The target was a STAS domain-containing protein. Its site ran from the N-terminal loop along the first strand and onto neighbouring helices, strands and loops.

Target sequence: MAARKAAEATLKLSPVLDLNEASALHGKLMTLRGAPLSVDASEVERIGALCAQVLMAGAKSWEEDGKPFGFARVSDAFDKTMKLIGVDIDHLLPKEMQK

Starting antibody Fv: VH: EVQLVESGGGLVQPGGSLRLSCAASGFTIDTYDMNWVRQAPGKGLEWVGEIDVFLYIGTTHYAESVKGRFTISRDDSKNSLYLQMNSLKTEDTAVYYCARLPTEITLSPNPADYIDPWGQGTTVTVSS VL: DIVMTQTPLSLSVTPGQPASISCKSSQSLLAPYGITMLNWVLQKPGQSPQRLIYEASNRDSGVPDRFSGSGSGTDFTLKISRVEAEDVGVYYCMQVFDYPTFGQGTKLEIK

Modelled complex:
Amino acid sequence: MAARKAAEATLKLSPVLDLNEASALHGKLMTLRGAPLSVDASEVERIGALCAQVLMAGAKSWEEDGKPFGFARVSDAFDKTMKLIGVDIDHLLPKEMQK
Amino acid sequence: EVQLVESGGGLVQPGGSLRLSCAASGFTIDTYDMNWVRQAPGKGLEWVGEIDVFLYIGTTHYAESVKGRFTISRDDSKNSLYLQMNSLKTEDTAVYYCARLPTEITLSPNPADYIDPWGQGTTVTVSS
Amino acid sequence: DIVMTQTPLSLSVTPGQPASISCKSSQSLLAPYGITMLNWVLQKPGQSPQRLIYEASNRDSGVPDRFSGSGSGTDFTLKISRVEAEDVGVYYCMQVFDYPTFGQGTKLEIK
Repeated sequence: MAARKAAEATLKLSPVLDLNEASALHGKLMTLRGAPLSVDASEVERIGALCAQVLMAGAKSWEEDGKPFGFARVSDAFDKTMKLIGVDIDHLLPKEMQK
Repeated sequence: EVQLVESGGGLVQPGGSLRLSCAASGFTIDTYDMNWVRQAPGKGLEWVGEIDVFLYIGTTHYAESVKGRFTISRDDSKNSLYLQMNSLKTEDTAVYYCARLPTEITLSPNPADYIDPWGQGTTVTVSS
Repeated sequence: DIVMTQTPLSLSVTPGQPASISCKSSQSLLAPYGITMLNWVLQKPGQSPQRLIYEASNRDSGVPDRFSGSGSGTDFTLKISRVEAEDVGVYYCMQVFDYPTFGQGTKLEIK
């Protein structure tokens, strides 16, 4: 079976991801489900716990589908907030950024 | 404004080498799949290769006709894409375009992420 | 490689009349979650290519509504309901399901 480039997907996160954005974020993830996914968090200025949980539930869904899911780039604010709330994203980062 | 500008075309003899440049403005080049497409005189469009930025890794892929002879690279500090062409043949004579082709599905709040810009092209002539 | 086959390769149309261009792919262009990875591109004389239609049927910004794309799976059609002089050029179908490939092009001329 010849390898084919499946339709890869990118989701670029908005600067503010508080409680009000959680439903829209979930909807965007459902739209992209079934394709390898790269999440760009480079512009995130603030993320709330519910949006963080939506992202982690998404990552689990991709894992169950056997499809790649990762954070291509993260802002300092995103990284600090995920650490503060105890969400481990290290295994979802590019290898050169992993500890 | 999103823009791509190619340069570096010229006249070269068969077996020679040439390096094309593509300067991007209005977006960051390492966030999109970038492509080279060529058009021989009086002929249609032919994809040459890409640099695929899935997870910002930068994997390159090439059309069979150029594999092993052409190399795509980028310099993120200059926001530029390059095409190194070696062992040139007369069949490589064409206008070369860089393009941000939609080779992935993107959901983004930024309308500029849905634009598929092409450069103006740069002409390569491979002739004895 | 996904082979894209266009017909006709040349088309001469009286202004105001319709035009239709067919494109067939050697395999389905349907990506996950139902998106068809087929674009139509126009190259006007002396210009760089520009995208007209993406995802088989969606017009790009600024493209007149006389252009419409249709089709699914492996069979696609671009229609121009009333051809105008500014529509002259070469039309390409292009798949982006895998590494991009183009049809041979259809040259549209005015009679």

Binder residues are marked VH or VL, unmarked residues belong to the target, and numbering is sequential along each chain. All structures and effects on binding were computed by prediction, and none was measured. Each mutant was compared with the template, the best design up to that point.

At the start, CDR-H3 paired backbone to backbone with the strand from E8 to K12. CDR-H2 rested against P36, L37 and S38, while acidic binder residues formed salt bridges with R4, K5, K12 and R73.

## Mutant 1: VH E104K

The VH E104K substitution boosted predicted affinity for the target. In CDR-H3, the glutamate had hydrogen-bonded to T10 but lay close to the similarly charged E8. Lysine gave up that bond and formed a salt bridge with E8, probably turning repulsion into attraction. This mutant became the template.

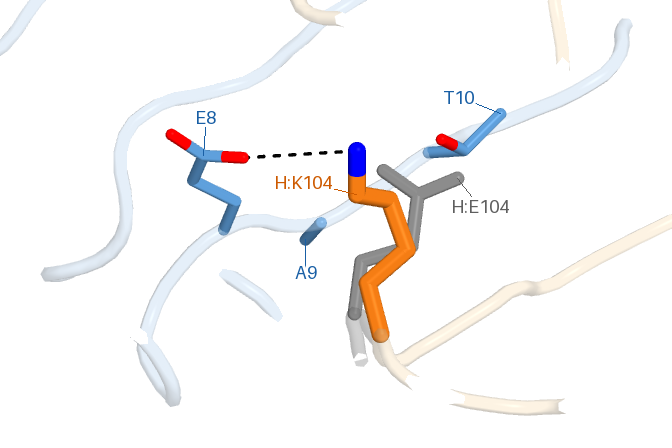
VH E104K beside E8, A9 and T10, with the old side chain gray, the new one orange and target residues blue. Here and below, any dashes link polar atoms that lie close in one sampled model; the description keeps to bonds found in a majority of the models.

## Mutant 2: VH T31D

Taken on its own, VH T31D appeared binding-neutral in the prediction. The CDR-H1 threonine had packed against R73. Aspartate made a salt bridge there but also approached the acidic D40, so the effects may have cancelled. The template stayed unchanged.

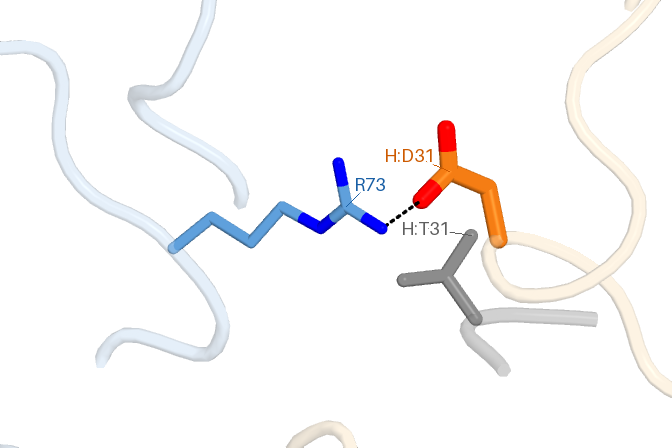
VH T31D beside R73.

## Mutant 3: VL Y33F

The VL Y33F mutant showed reduced predicted binding and was dropped. The CDR-L1 tyrosine had touched A35 and hydrogen-bonded to the A7 backbone. Phenylalanine, lacking the hydroxyl, lost that bond and lay against L32 and A35. These contacts alone did not establish the cause of the decline.

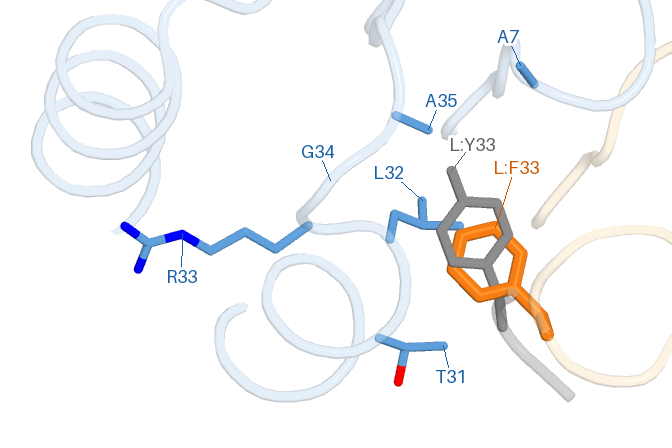
VL Y33F with A7 and the stretch from T31 to A35.

## Mutant 4: VH D113S

When we introduced VH D113S, we saw far looser modelled binding. The CDR-H3 aspartate had formed a salt bridge with K12, whereas the short, neutral serine found no lasting partner. VH L107 also lost contact with K28. The charge pair seemed an important anchor for the loop, and aspartate was retained.

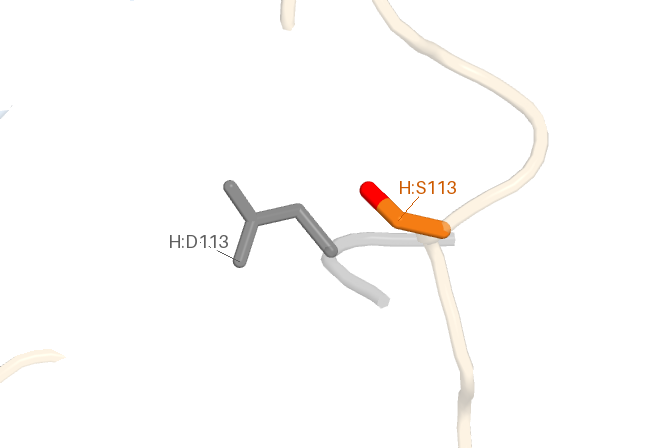
VH D113S, with the old binder laid onto the new pose and no target residue near enough to draw.

## Mutant 5: VH L107T

The VH L107T mutant was predicted to bind less avidly than the template. Threonine preserved the CDR-H3 backbone bonds to T10 and K12 and the packing against K28, but touched L11 in place of L32. A smaller, more polar side chain probably suited this hydrophobic patch less well. It was not kept.

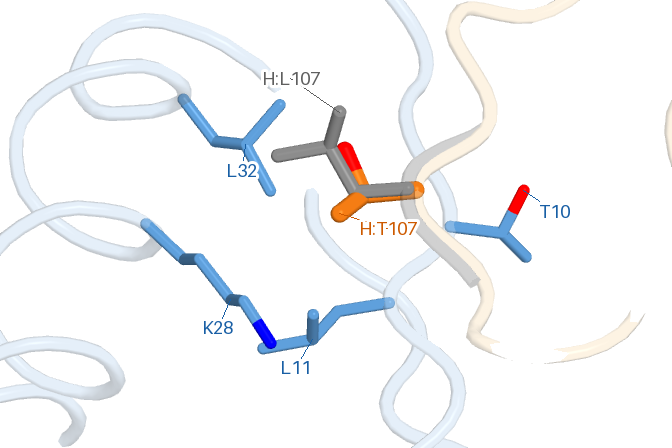
VH L107T among T10, L11, K28 and L32.

## Mutant 6: VH N110E

VH N110E left the binder's computed hold on the target far looser than the template's. The CDR-H3 asparagine had hydrogen-bonded to E43. Glutamate replaced that bond with a close approach of negative charges, which likely explained the loss. Asparagine stayed.

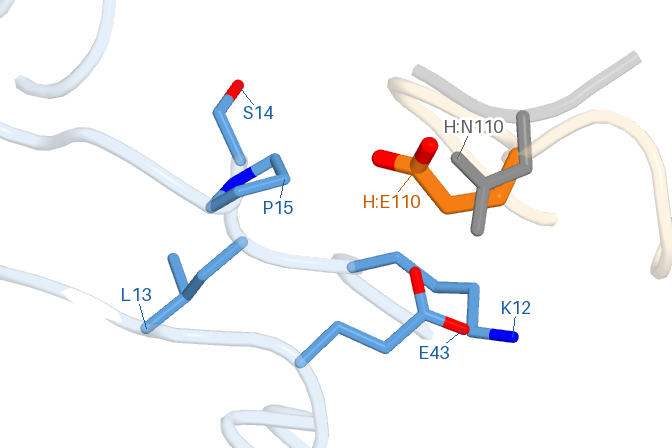
VH N110E with E43 and the stretch from K12 to P15.

## Mutant 7: VH Y56E/I105L

The VH Y56E/I105L pair compromised predicted affinity and was discarded. The CDR-H2 tyrosine had packed against A72, R73 and P94 and hydrogen-bonded to R73; glutamate made no stable contact. In CDR-H3, leucine reached L32 and kept the backbone bond to T10, but lost the one to E8. Either substitution, or both, could have been responsible.

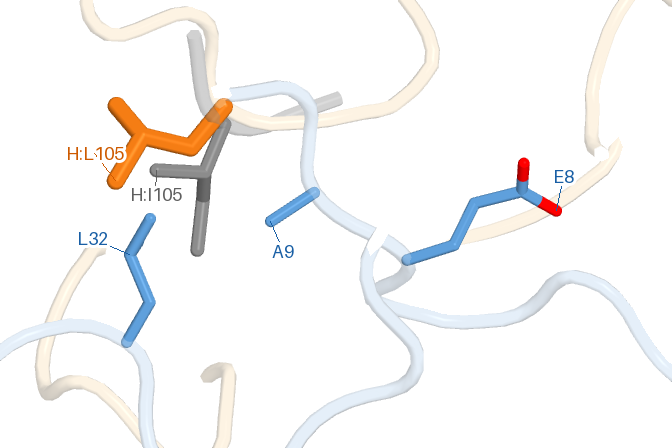
VH I105L near E8, A9 and L32.

## Mutant 8: VL Y33L

By itself, VL Y33L appeared neutral for modelled binding and was not adopted. Leucine traded the A7 bond and A35 contact for packing against L32, while VH I105 gained contact with A9. Since leucine lost the same hydrogen bond as phenylalanine without a penalty, that bond seemed dispensable.

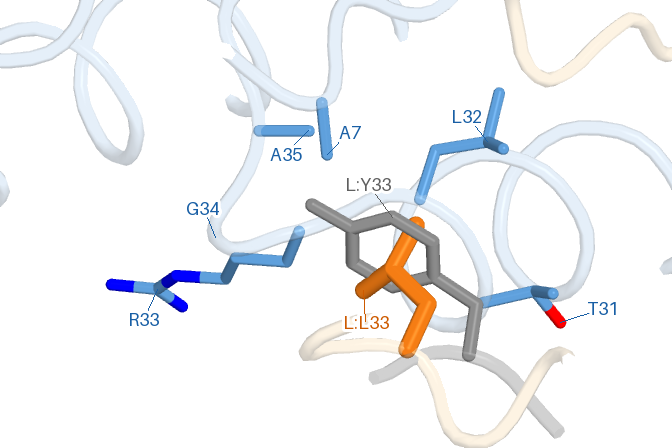
VL Y33L with A7 and residues T31 to A35.

## Mutant 9: VH I105P

The VH I105P mutant showed greatly reduced predicted binding. Isoleucine had made backbone bonds with E8 and T10, and only the T10 pairing survived. Proline has no amide hydrogen to donate and restricts the backbone, so it probably disrupted the strand pairing. Isoleucine remained.

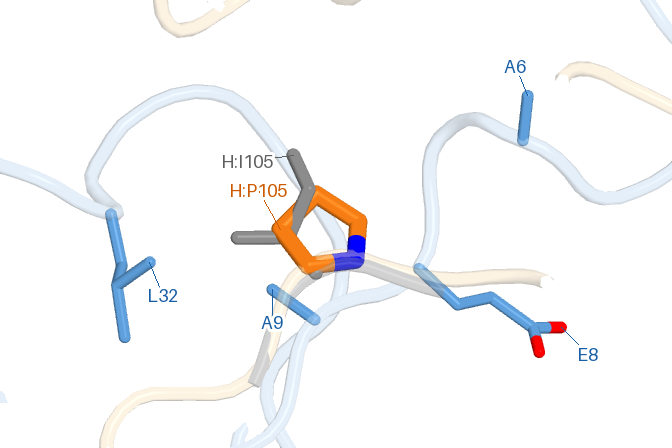
VH I105P near A6, E8, A9 and L32.

## Mutant 10: VH T103L

On introducing VH T103L, we saw looser computed binding. Leucine still touched K5 but could not reproduce the CDR-H3 threonine's hydrogen bond to it, and neighbouring VH K104 lost its salt bridge with E8. Both losses may have contributed, and the template stood.

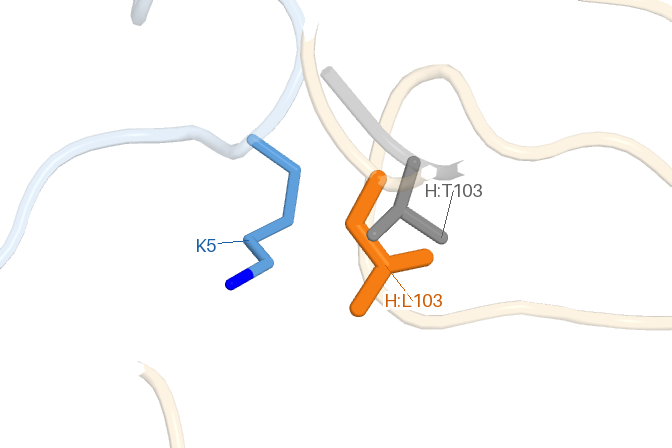
VH T103L beside K5.

## Mutant 11: VH T31D/L107I

The VH T31D/L107I mutant was expected to bind more avidly than the template, and both substitutions were carried forward. Aspartate again replaced packing against R73 with a salt bridge, this time without approaching D40. Isoleucine kept leucine's backbone bonds and its contacts with K28 and L32, and added L11. Because VH T31D alone had been neutral, fuller hydrophobic packing was a plausible cause, although VH L107I was never tested separately.

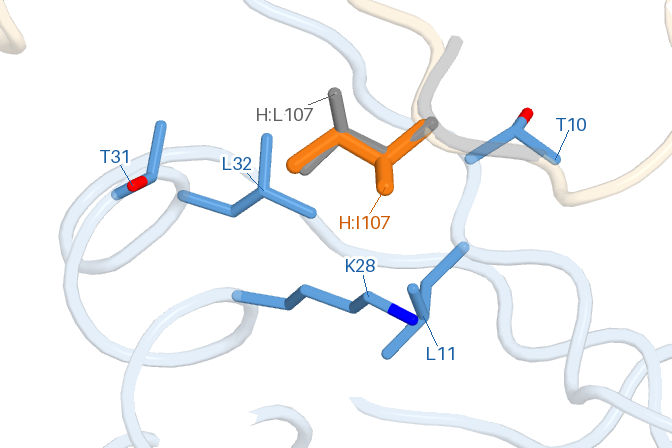
VH L107I among T10, L11, K28, T31 and L32.

## Mutant 12: VH Y56N

VH Y56N left the predicted hold on the target about as it was. In this template the tyrosine leaned only on R73, and asparagine touched A72 instead. The aromatic ring therefore seemed unnecessary here, but the template was not replaced.

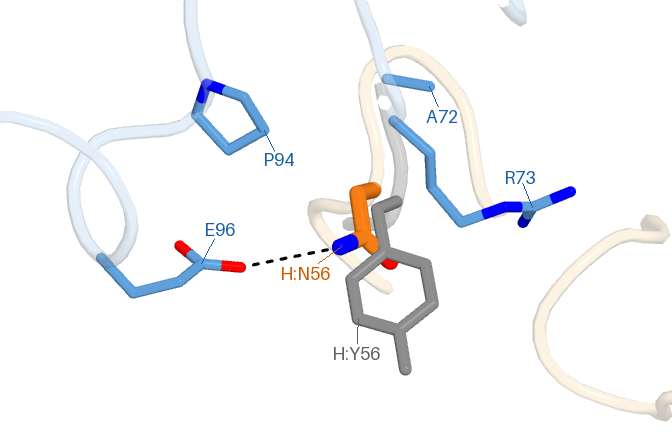
VH Y56N with A72, R73, P94 and E96.

## Mutant 13: VH D52K

The VH D52K substitution spared predicted affinity. The CDR-H2 aspartate had paired with K5 while lying near E8, and lysine bridged to E8 instead. The pose shifted, rearranging the packing of VH F54 and VH L55 and separating VH D33 from K5. Gains and losses apparently balanced, and the mutant was set aside.

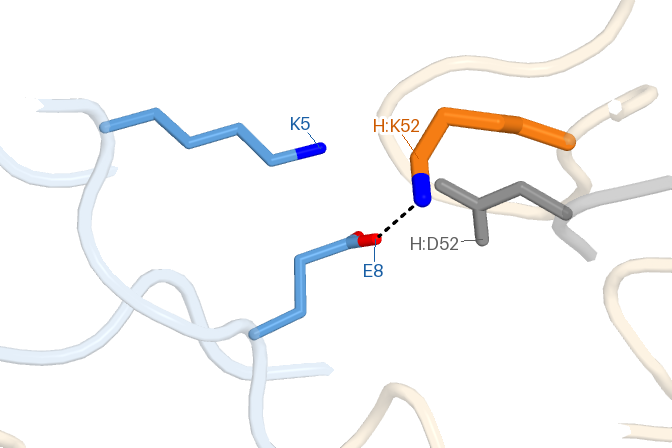
VH D52K with K5 and E8.

## Mutant 14: VL F97Y

Taken alone, VL F97Y appeared neutral for computed binding. The CDR-L3 phenylalanine had packed against R4 and A6 and made a backbone bond to A6, whereas tyrosine only grazed R4 and K5. The contacts did not explain why this cost so little. Phenylalanine stayed.

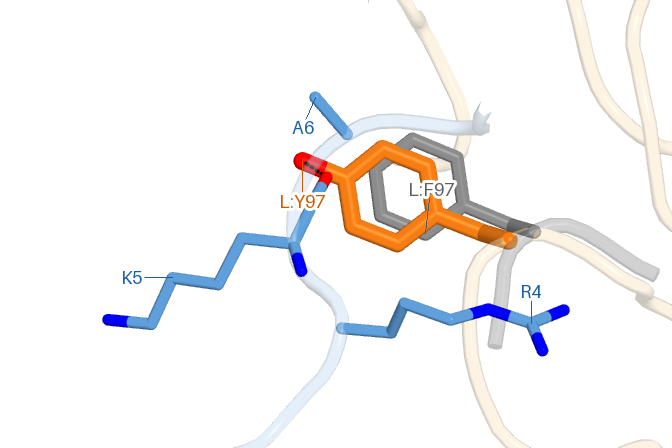
VL F97Y beside R4, K5 and A6.

## Mutant 15: VL Y33A

The VL Y33A mutant showed improved predicted binding and became the template. Tyrosine had rested on A35; alanine instead packed against T31 and formed a backbone hydrogen bond with it. The small side chain may have let CDR-L1 approach the helix. The gain came even though VH D33 and VH D52 lost their salt bridges with K5.

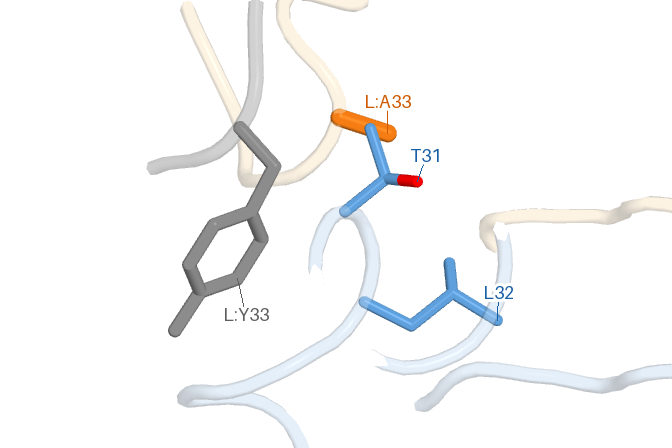
VL Y33A near T31 and L32, with the old binder laid onto the new pose.

## Mutant 16: VH D113S/VL Y99R

With VH D113S/VL Y99R introduced, we saw looser modelled binding. Serine again gave up the K12 salt bridge, and arginine in CDR-L3 lost the tyrosine's packing against K5. Neither found a stable partner, and VH N110 lost its bond to E43. The decline agreed with the earlier VH D113S result, but arginine's share could not be separated. Neither was kept.

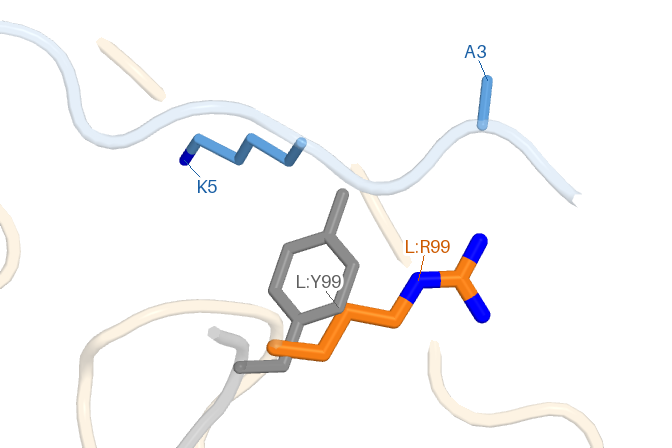
VL Y99R near A3 and K5.

## The final design and the target's preferences

The best design was mutant 15, carrying VH T31D/E104K/L107I and VL Y33A. It was predicted to bind far better than the starting Fv, with a confidently modelled interface.

Final sequence: VH: EVQLVESGGGLVQPGGSLRLSCAASGFTIDDYDMNWVRQAPGKGLEWVGEIDVFLYIGTTHYAESVKGRFTISRDDSKNSLYLQMNSLKTEDTAVYYCARLPTKITISPNPADYIDPWGQGTTVTVSS VL: DIVMTQTPLSLSVTPGQPASISCKSSQSLLAPAGITMLNWVLQKPGQSPQRLIYEASNRDSGVPDRFSGSGSGTDFTLKISRVEAEDVGVYYCMQVFDYPTFGQGTKLEIK

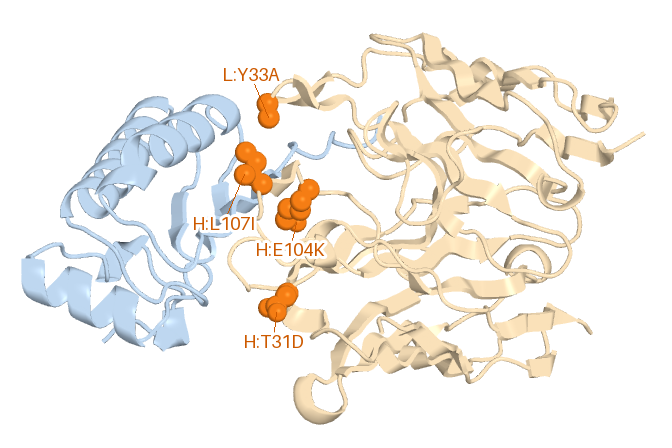
The final complex, with the target pale blue, the binder pale orange and side chains that differ from the start as orange spheres.

The predictions favored a CDR-H3 that paired with the E8 to K12 strand through the backbones of VH I105 and VH I107, the latter supplying a hydrophobic side chain against L11, K28 and L32. Around that pairing they favored complementary polar groups: a positive charge at VH 104 for E8, an acid at VH 113 for K12, and neutral hydrogen-bonding side chains at VH 103 for K5 and VH 110 for E43.

Elsewhere, small alanine fared best at VL 33. The final model also retained hydrophobic packing by VH F54 and VH L55 around S38, and acids at VH 31, VH 50 and VL 98 facing R73, K5 and R4, although their individual importance was not established.

The predictions argued most strongly against proline at VH 105, an acid facing E43, and removing the charge partner of K12. They also disfavored threonine at VH 107, leucine at VH 103 and phenylalanine at VL 33.